# Designing a minibinder against a Deinococcus histidine kinase

The target is a histidine kinase from Deinococcus, possibly a single domain of it.

Target sequence: MSAPSGEALHLLVVDDEQQILELLTLTLELQGFTVTPARSGPAALAALEQMEQSARLPDVIVMDVLMAPWDGFETVRRLHAQLGERLPPVVFLSGLNRPPALPAELTCEYLVKPFRPSELLACLHRLTCSHS

Starting binder: MKIEEFLSSPNDGWRAFRITFENITLLVYIYADGEVWVFSNDKELLDYLIKNYDEETFGDLSVDEILEKLVEAIERVLRRRARRRR

Here is the predicted structure of the unmutated complex.
Amino acid sequence: MSAPSGEALHLLVVDDEQQILELLTLTLELQGFTVTPARSGPAALAALEQMEQSARLPDVIVMDVLMAPWDGFETVRRLHAQLGERLPPVVFLSGLNRPPALPAELTCEYLVKPFRPSELLACLHRLTCSHS
Amino acid sequence: MKIEEFLSSPNDGWRAFRITFENITLLVYIYADGEVWVFSNDKELLDYLIKNYDEETFGDLSVDEILEKLVEAIERVLRRRARRRR
Repeated sequence: MSAPSGEALHLLVVDDEQQILELLTLTLELQGFTVTPARSGPAALAALEQMEQSARLPDVIVMDVLMAPWDGFETVRRLHAQLGERLPPVVFLSGLNRPPALPAELTCEYLVKPFRPSELLACLHRLTCSHS
Repeated sequence: MKIEEFLSSPNDGWRAFRITFENITLLVYIYADGEVWVFSNDKELLDYLIKNYDEETFGDLSVDEILEKLVEAIERVLRRRARRRR
């Protein structure tokens, strides 16, 4: 089986709503991505630590913002504290458009809910294919 | 043929369904304005849908009517496959 658009890239997808996480995972897998789902900030950190140990960091992190116990911004802040410049690009899925201060070197995009699947795919394409 | 709806929050603005039969999975987003997005692991099904359906085809249909057309598409593709095996 050959990879469609997205070339078998690996995503870490983080959302604490199980039905939404399953839907996003299936959507992205059908588009040819490999997906590691995580249902919380702490779960995302644990998954990323395992990936770091195996030298297989994801190509992009898709991060829902409204979560507990850590929201998506706090989660990314903690991931960045661990990985520094090695932290992959992040797409935030947000109901609000006012992010907190994040490190200036962080590569990220924001999608405001509600969004179409094509908008997420376009963000992933921009972050992985370096369209000039 | 199995149809499952993903539960979403009221503000998402869409309904999403997984339709499965044998090895075929078809994922459908239906937005309140009538826009429909489909994803599948079956290329023949996607090609059939692209060739035979467009936004006008779905624009006036209810969710149930959209789902019925998608099930019909799966059945047509499977019948075409069965004929090729003979």

All structures and binding effects here are computed rather than measured, and they could be mistaken.

## The binder's first loop and the target's R116

Q: What happens when the starting binder takes L to E at position 7, S to I at position 8 and D to Y at position 12?

A: The candidate is predicted to bind better and becomes the running best. In this loop, S8 and D12 only graze the target. Now I8 rests against the target's I20, while Y12 lies against I20, K113 and F115 and hydrogen-bonds to D15. Binder E7 keeps the backbone hydrogen bond to the target's Q19, and S9 gains one to E17. Covering more greasy surface probably helps, though no substitution is tested alone.

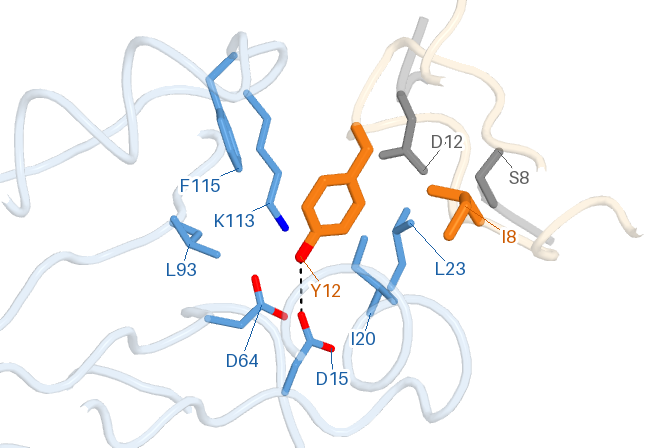
Binder D to Y at position 12 and S to I at position 8, with old side chains gray, new ones orange and target residues, including D15, I20, K113 and F115, blue. Throughout, dashed lines are the polar contacts of just the one model drawn; the text follows the consensus of the predictions, so the two can differ.

Q: How does the binder respond to E to K at position 35?

A: Computed binding goes down sharply. On the fourth strand, E35 forms a salt bridge with the target's R116. Lysine reverses the charge, likely turning attraction into repulsion, and no reliable bound arrangement emerges.

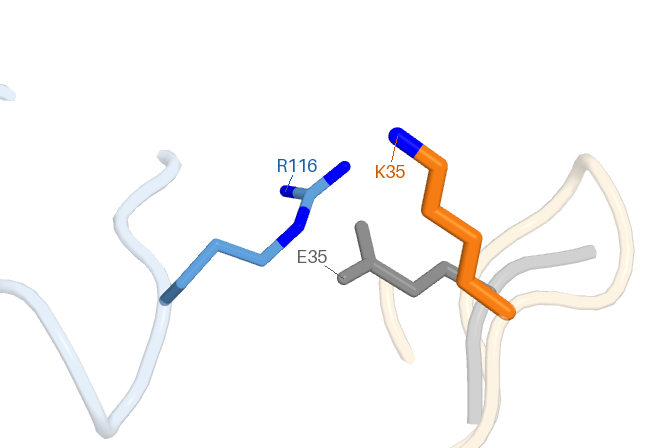
Binder E to K at position 35, overlaid on the earlier pose beside target R116.

## Strands and loops around the target's L23

Q: What about E to T at position 5, L to Y at position 27 and S to W at position 40 in the binder?

A: This candidate ranks far worse. Binder L27, on the third strand, nestles against the target's helical L26, T27 and L30, whereas E5 and S40 only brush Q19 and L30. The new rings may crowd the helix, but the candidate's placement is too uncertain to tell.

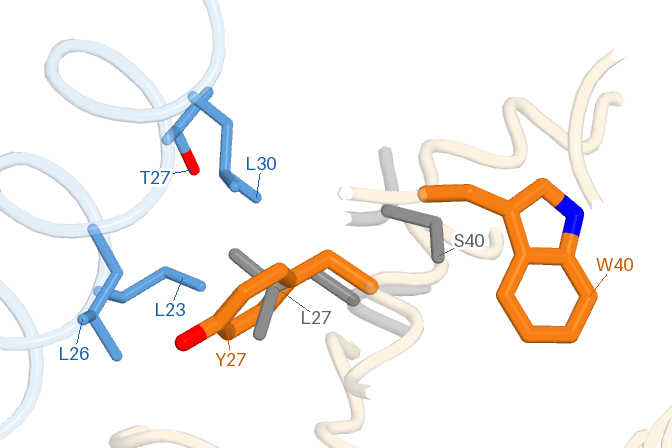
Binder L to Y at position 27 and S to W at position 40, overlaid on the earlier pose near target L23, L26, T27 and L30.

Q: How do the binder's loops take E to Q at position 7, S to E at position 9 and D to E at position 33?

A: The candidate scores far below the running best, with no dependable docking. Originally, E7 and S9 make backbone hydrogen bonds to the target's Q19 and E17, and D33 pairs with R116. A glutamate at position 9 could be repelled by the target's acidic D15, D16 and E17, although the other substitutions may contribute.

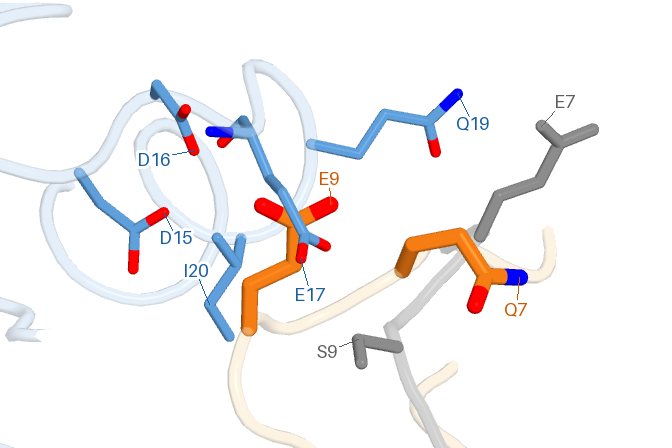
Binder S to E at position 9 and E to Q at position 7, overlaid on the earlier pose near target D15, D16, E17 and Q19.

Q: Suppose the binder receives F to K at position 6, Y to I at position 29 and E to M at position 35?

A: It is predicted to bind much worse. The loop residue F6 covers the target's Q19, E22 and L23, but lysine only skims Q19. On the third strand, isoleucine meets the target's I20 and L23, giving up the hold of Y29 on T27 and P117. Methionine touches the target's P114 and cannot replace the salt bridge to R116. Any of these losses could matter.

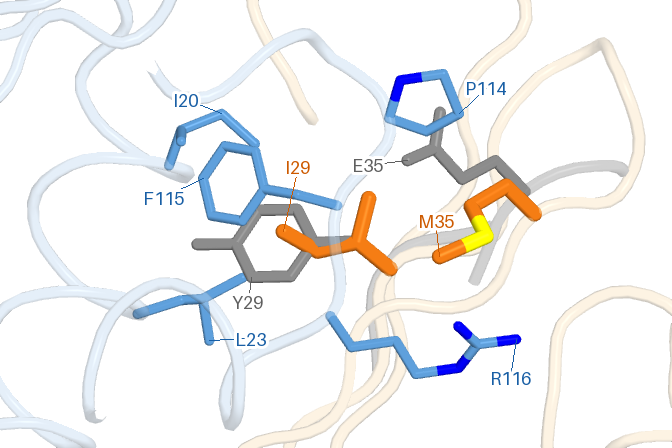
Binder Y to I at position 29 and E to M at position 35, with the old binder overlaid on the new pose near target I20, L23, P114 and R116.

Q: What follows from E to N at position 7, R to E at position 18 and N to E at position 41 in the binder?

A: The candidate underperforms badly in silico. The binder shifts, and none of the new residues keeps a stable contact. Gone are the backbone hydrogen bonds from its first loop to the target's Q19 and E17, and the salt bridge between second-strand R18 and the target's E22. Placing an acid opposite E22 is a plausible cause, since N41 only grazes the target's L30 to begin with.

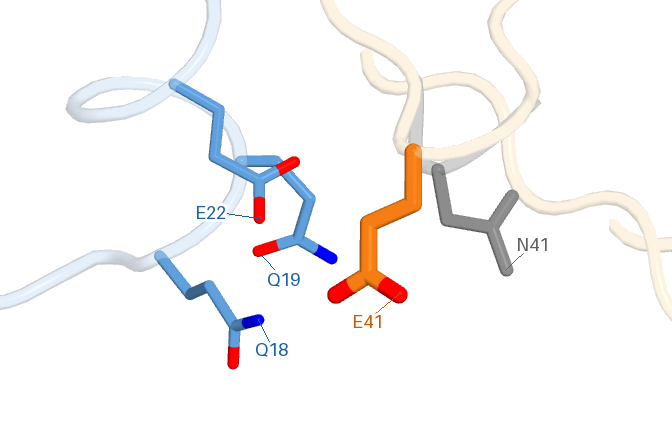
Binder N to E at position 41, with the old binder overlaid on the new pose near target Q18, Q19 and E22.

Q: What does F to I at position 39 of the binder do?

A: Computed binding drops steeply. From the fourth strand, F39 spans the target's T27, Q31 and P117. Isoleucine is also hydrophobic, yet yields no trustworthy complex, suggesting that this spot needs the reach and flat face of a ring.

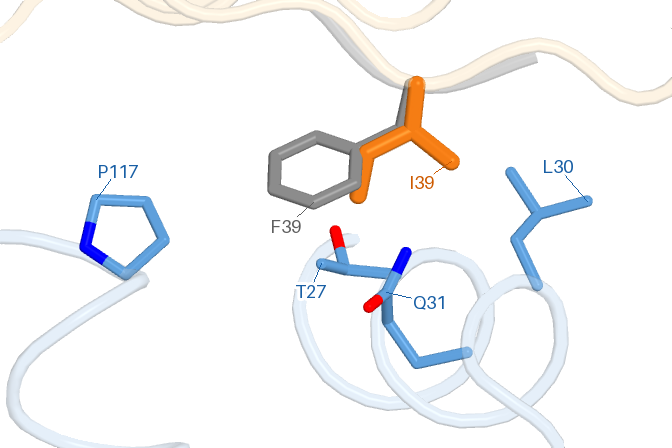
Binder F to I at position 39, overlaid on the earlier pose among target T27, L30, Q31 and P117.

Q: How does the binder fare with F to M at position 6, Y to W at position 12 and L to H at position 27?

A: It ranks much worse. Tryptophan reaches further, to the target's D64 and L93, and hydrogen-bonds to E17 in place of D15. However, M6 loses touch with the target's E22, and the more polar H27 trades T27 and L30 for L23. Binder Y29 and F39 also lose some packing. A looser fit along the helix may outweigh the loop's extra reach.

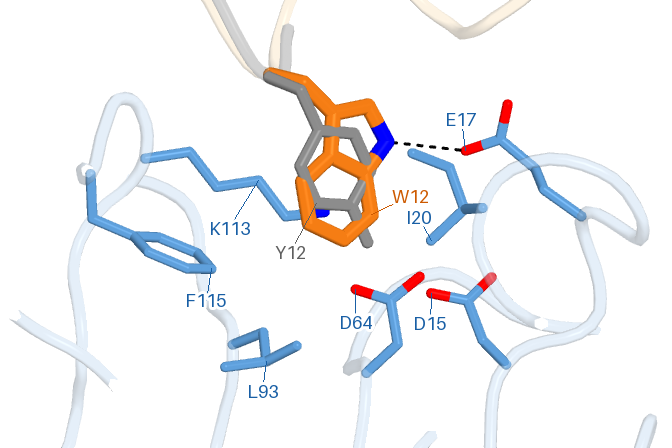
Binder Y to W at position 12, near target D15, E17, I20, D64 and L93.

## The sheet opposite the target's F115 and P117

Q: What comes of Y to K at position 29, E to V at position 35 and N to S at position 41 in the binder?

A: The candidate scores far below the running best and finds no convincing pose. Lysine puts a charge where Y29 lies against the target's L23, T27 and P117, and valine removes an acidic partner of R116. Either seems likelier to matter than the change at the peripheral position 41.

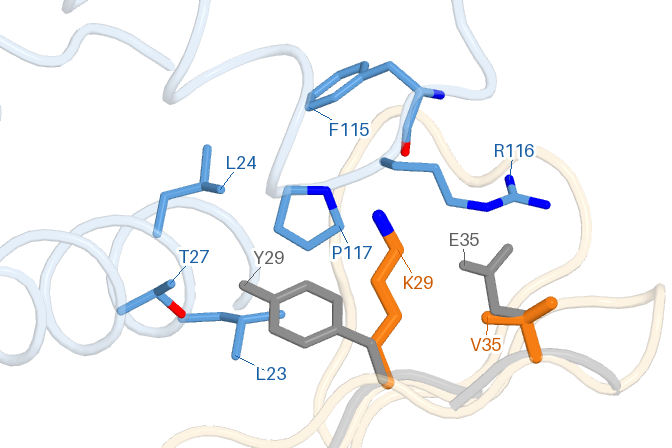
Binder Y to K at position 29 and E to V at position 35, overlaid on the earlier pose near target L23, T27, R116 and P117.

Q: What if the binder has Y to W at position 12, A to P at position 16 and Y to E at position 31?

A: It is predicted to bind far worse, and its position is unresolved. Binder A16 sits against the target's L23 from the second strand, which proline could distort because it lacks a backbone hydrogen to donate. Glutamate removes the third-strand ring that contacts the target's F115, R116 and P117. Whether W12 adds to the damage is unknown.

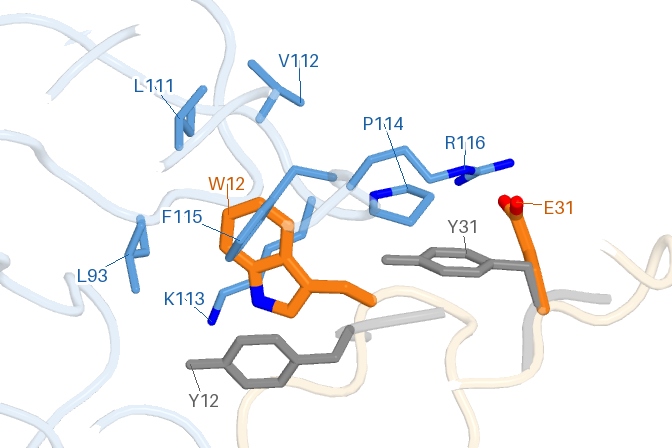
Binder Y to W at position 12 and Y to E at position 31, overlaid on the earlier pose near target L93, K113, F115 and R116.

Q: How about E to V at position 7, Y to R at position 31 and F to M at position 39 in the binder?

A: This candidate ranks far worse, again without a credible complex. Arginine brings positive charge next to the target's R116, and methionine removes the ring over T27, Q31 and P117. Both are plausible liabilities. Valine could in principle retain the backbone bond to the target's Q19.

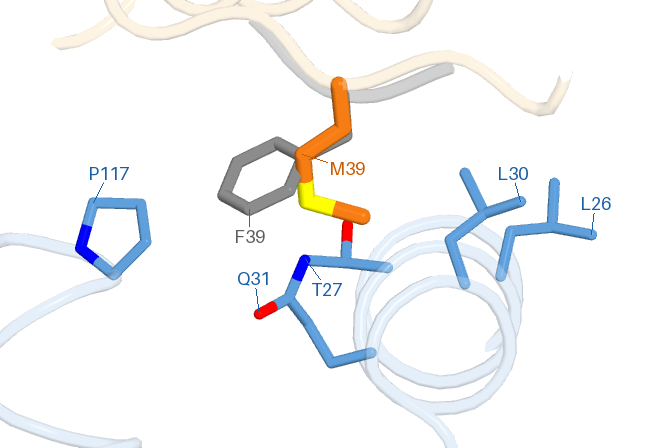
Binder F to M at position 39, overlaid on the earlier pose near target T27, Q31 and P117.

Q: What is the effect of Y to W at position 29 of the binder?

A: Computed binding goes up, making this the running best. Like tyrosine, tryptophan contacts the target's L23, T27 and P117 and hydrogen-bonds to T27, but it also reaches L24. The larger ring probably fills this hydrophobic patch more fully while keeping a hydrogen-bond donor.

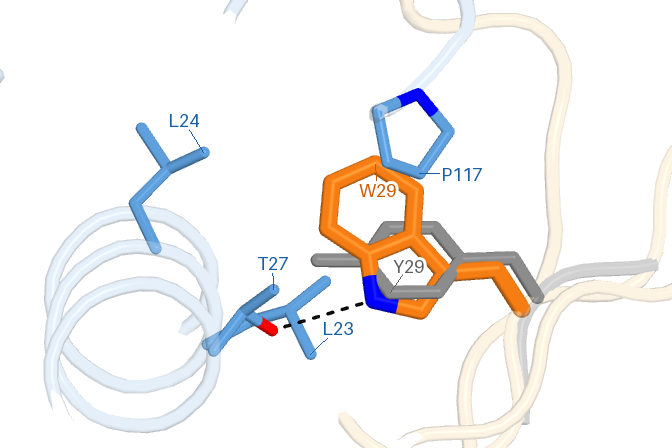
Binder Y to W at position 29, among target L23, L24, T27 and P117.

Q: And Y to F at position 31 of the binder?

A: The candidate ranks about level with the running best and is not kept. Phenylalanine still lies against the target's F115, R116 and P117, but lacks the hydroxyl that bonds to the backbone of F115. That bond therefore appears dispensable.

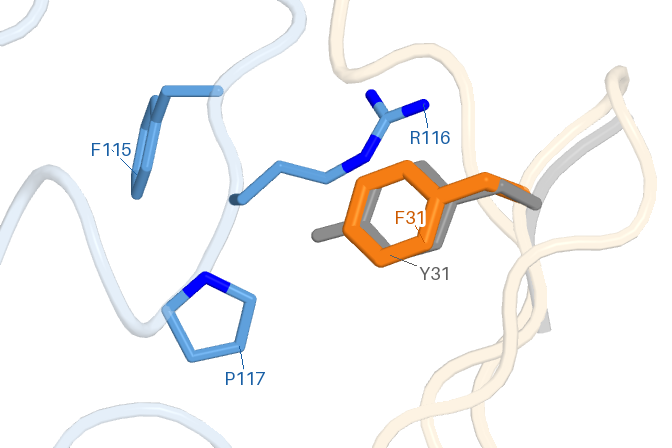
Binder Y to F at position 31, beside target F115, R116 and P117.

Q: What results from W to F at position 14, T to I at position 25 and Y to M at position 31 in the binder?

A: The candidate outperforms the running best in silico and replaces it. On the second strand, W14 touches the target's I20, P114 and F115, whereas F14 settles against I20 and L23. Binder M31 retains only the contact with R116, and W29 now reaches the target's F115. Position 25 has no lasting contact either way. Smaller neighbours may let W29 seat better, but the contacts do not clearly explain the gain.

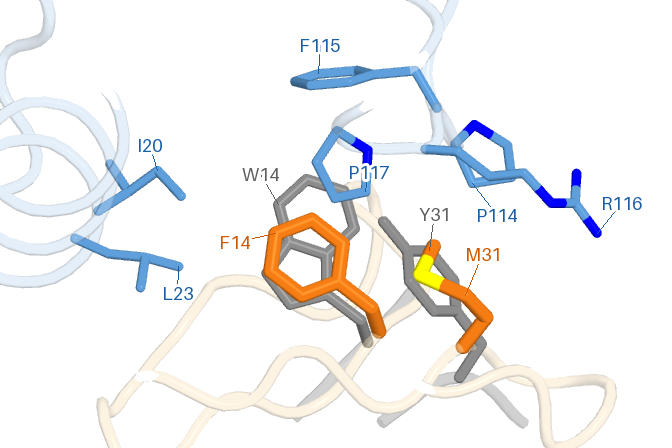
Binder W to F at position 14 and Y to M at position 31, near target I20, L23, F115 and R116.

## The fourth strand beside the target's S118

Q: What happens with S to P at position 9, W to E at position 37 and E to R at position 75 in the binder?

A: Computed binding is essentially unchanged, so the running best stays. Like W37, glutamate touches the target's P117 and S118, and it adds hydrogen bonds to S118. Proline exchanges the backbone bond to the target's E17 for packing against E17 and I20. Position 75, in a binder helix, makes no stable contact. Gains and losses may cancel.

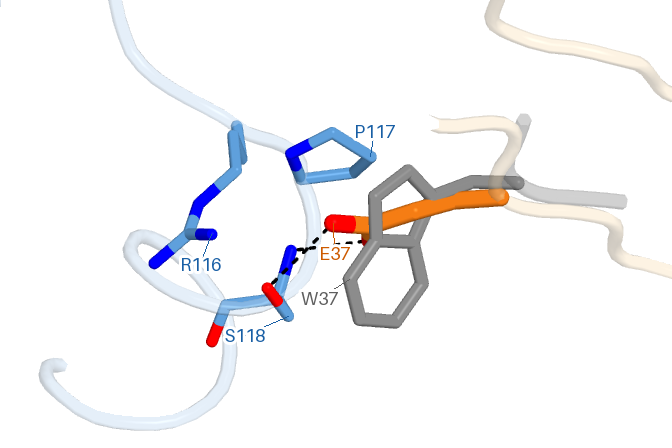
Binder W to E at position 37, beside target R116, P117 and S118.

Q: How does the binder do with M to F at position 31, W to E at position 37 and S to T at position 40?

A: It scores about the same and is not carried forward. Binder E37 again hydrogen-bonds to the target's S118, and F31 adds contact with P117, but W29 loses F115. Like serine, T40 only brushes the target's L30. Polar bonding at position 37 seems a fair exchange for the ring, with no evident advantage.

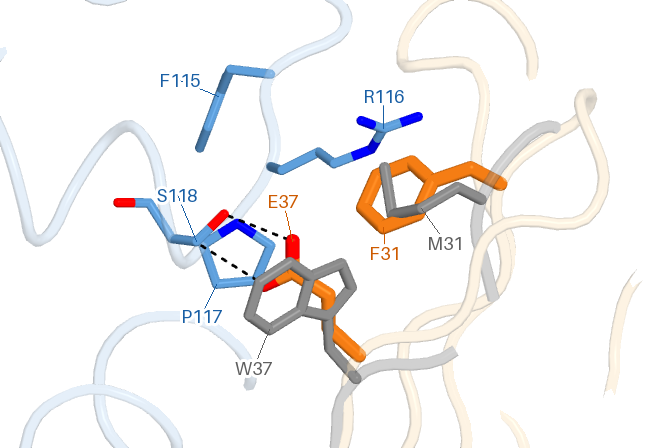
Binder W to E at position 37 and M to F at position 31, near target F115, R116, P117 and S118.

## What this target wants

The best design overall is predicted to bind far better than the start. It carries the substitutions giving E7, I8, Y12, F14, I25, W29 and M31.

Final binder: MKIEEFEISPNYGFRAFRITFENIILLVWIMADGEVWVFSNDKELLDYLIKNYDEETFGDLSVDEILEKLVEAIERVLRRRARRRR

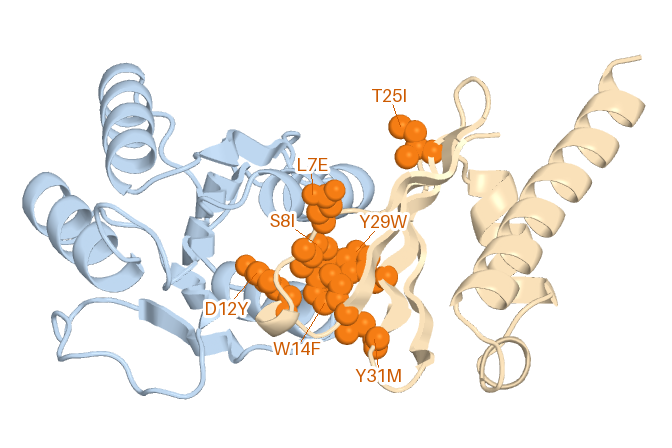
The final complex, with the target pale blue, the binder pale orange and side chains that differ from the start as orange spheres.

The predictions favor a hydrophobic sheet across the target's L23, L24, T27, L30 and P117. Its clearest preferences are binder W29, a large ring that also hydrogen-bonds to the target's T27, and an aromatic F39. Binder F6, F14, A16 and L27 complete the cover of the helix, while I8 and Y12 enclose the target's I20, though these are never tested singly.

Around that core, the predictions favor complementary charges: binder E35 and D33 facing the target's R116, and R18 facing E22. Binder position 31 accommodates tyrosine, phenylalanine or methionine, and position 37 appears to accept tryptophan or glutamate.

The predictions argue most directly against a positive charge at binder position 35 and against replacing the ring at 39 with isoleucine. Evidence from combined substitutions also cautions against charges at binder positions 29 and 31, acids at 9 and 18, proline at 16, and polar rings at 27.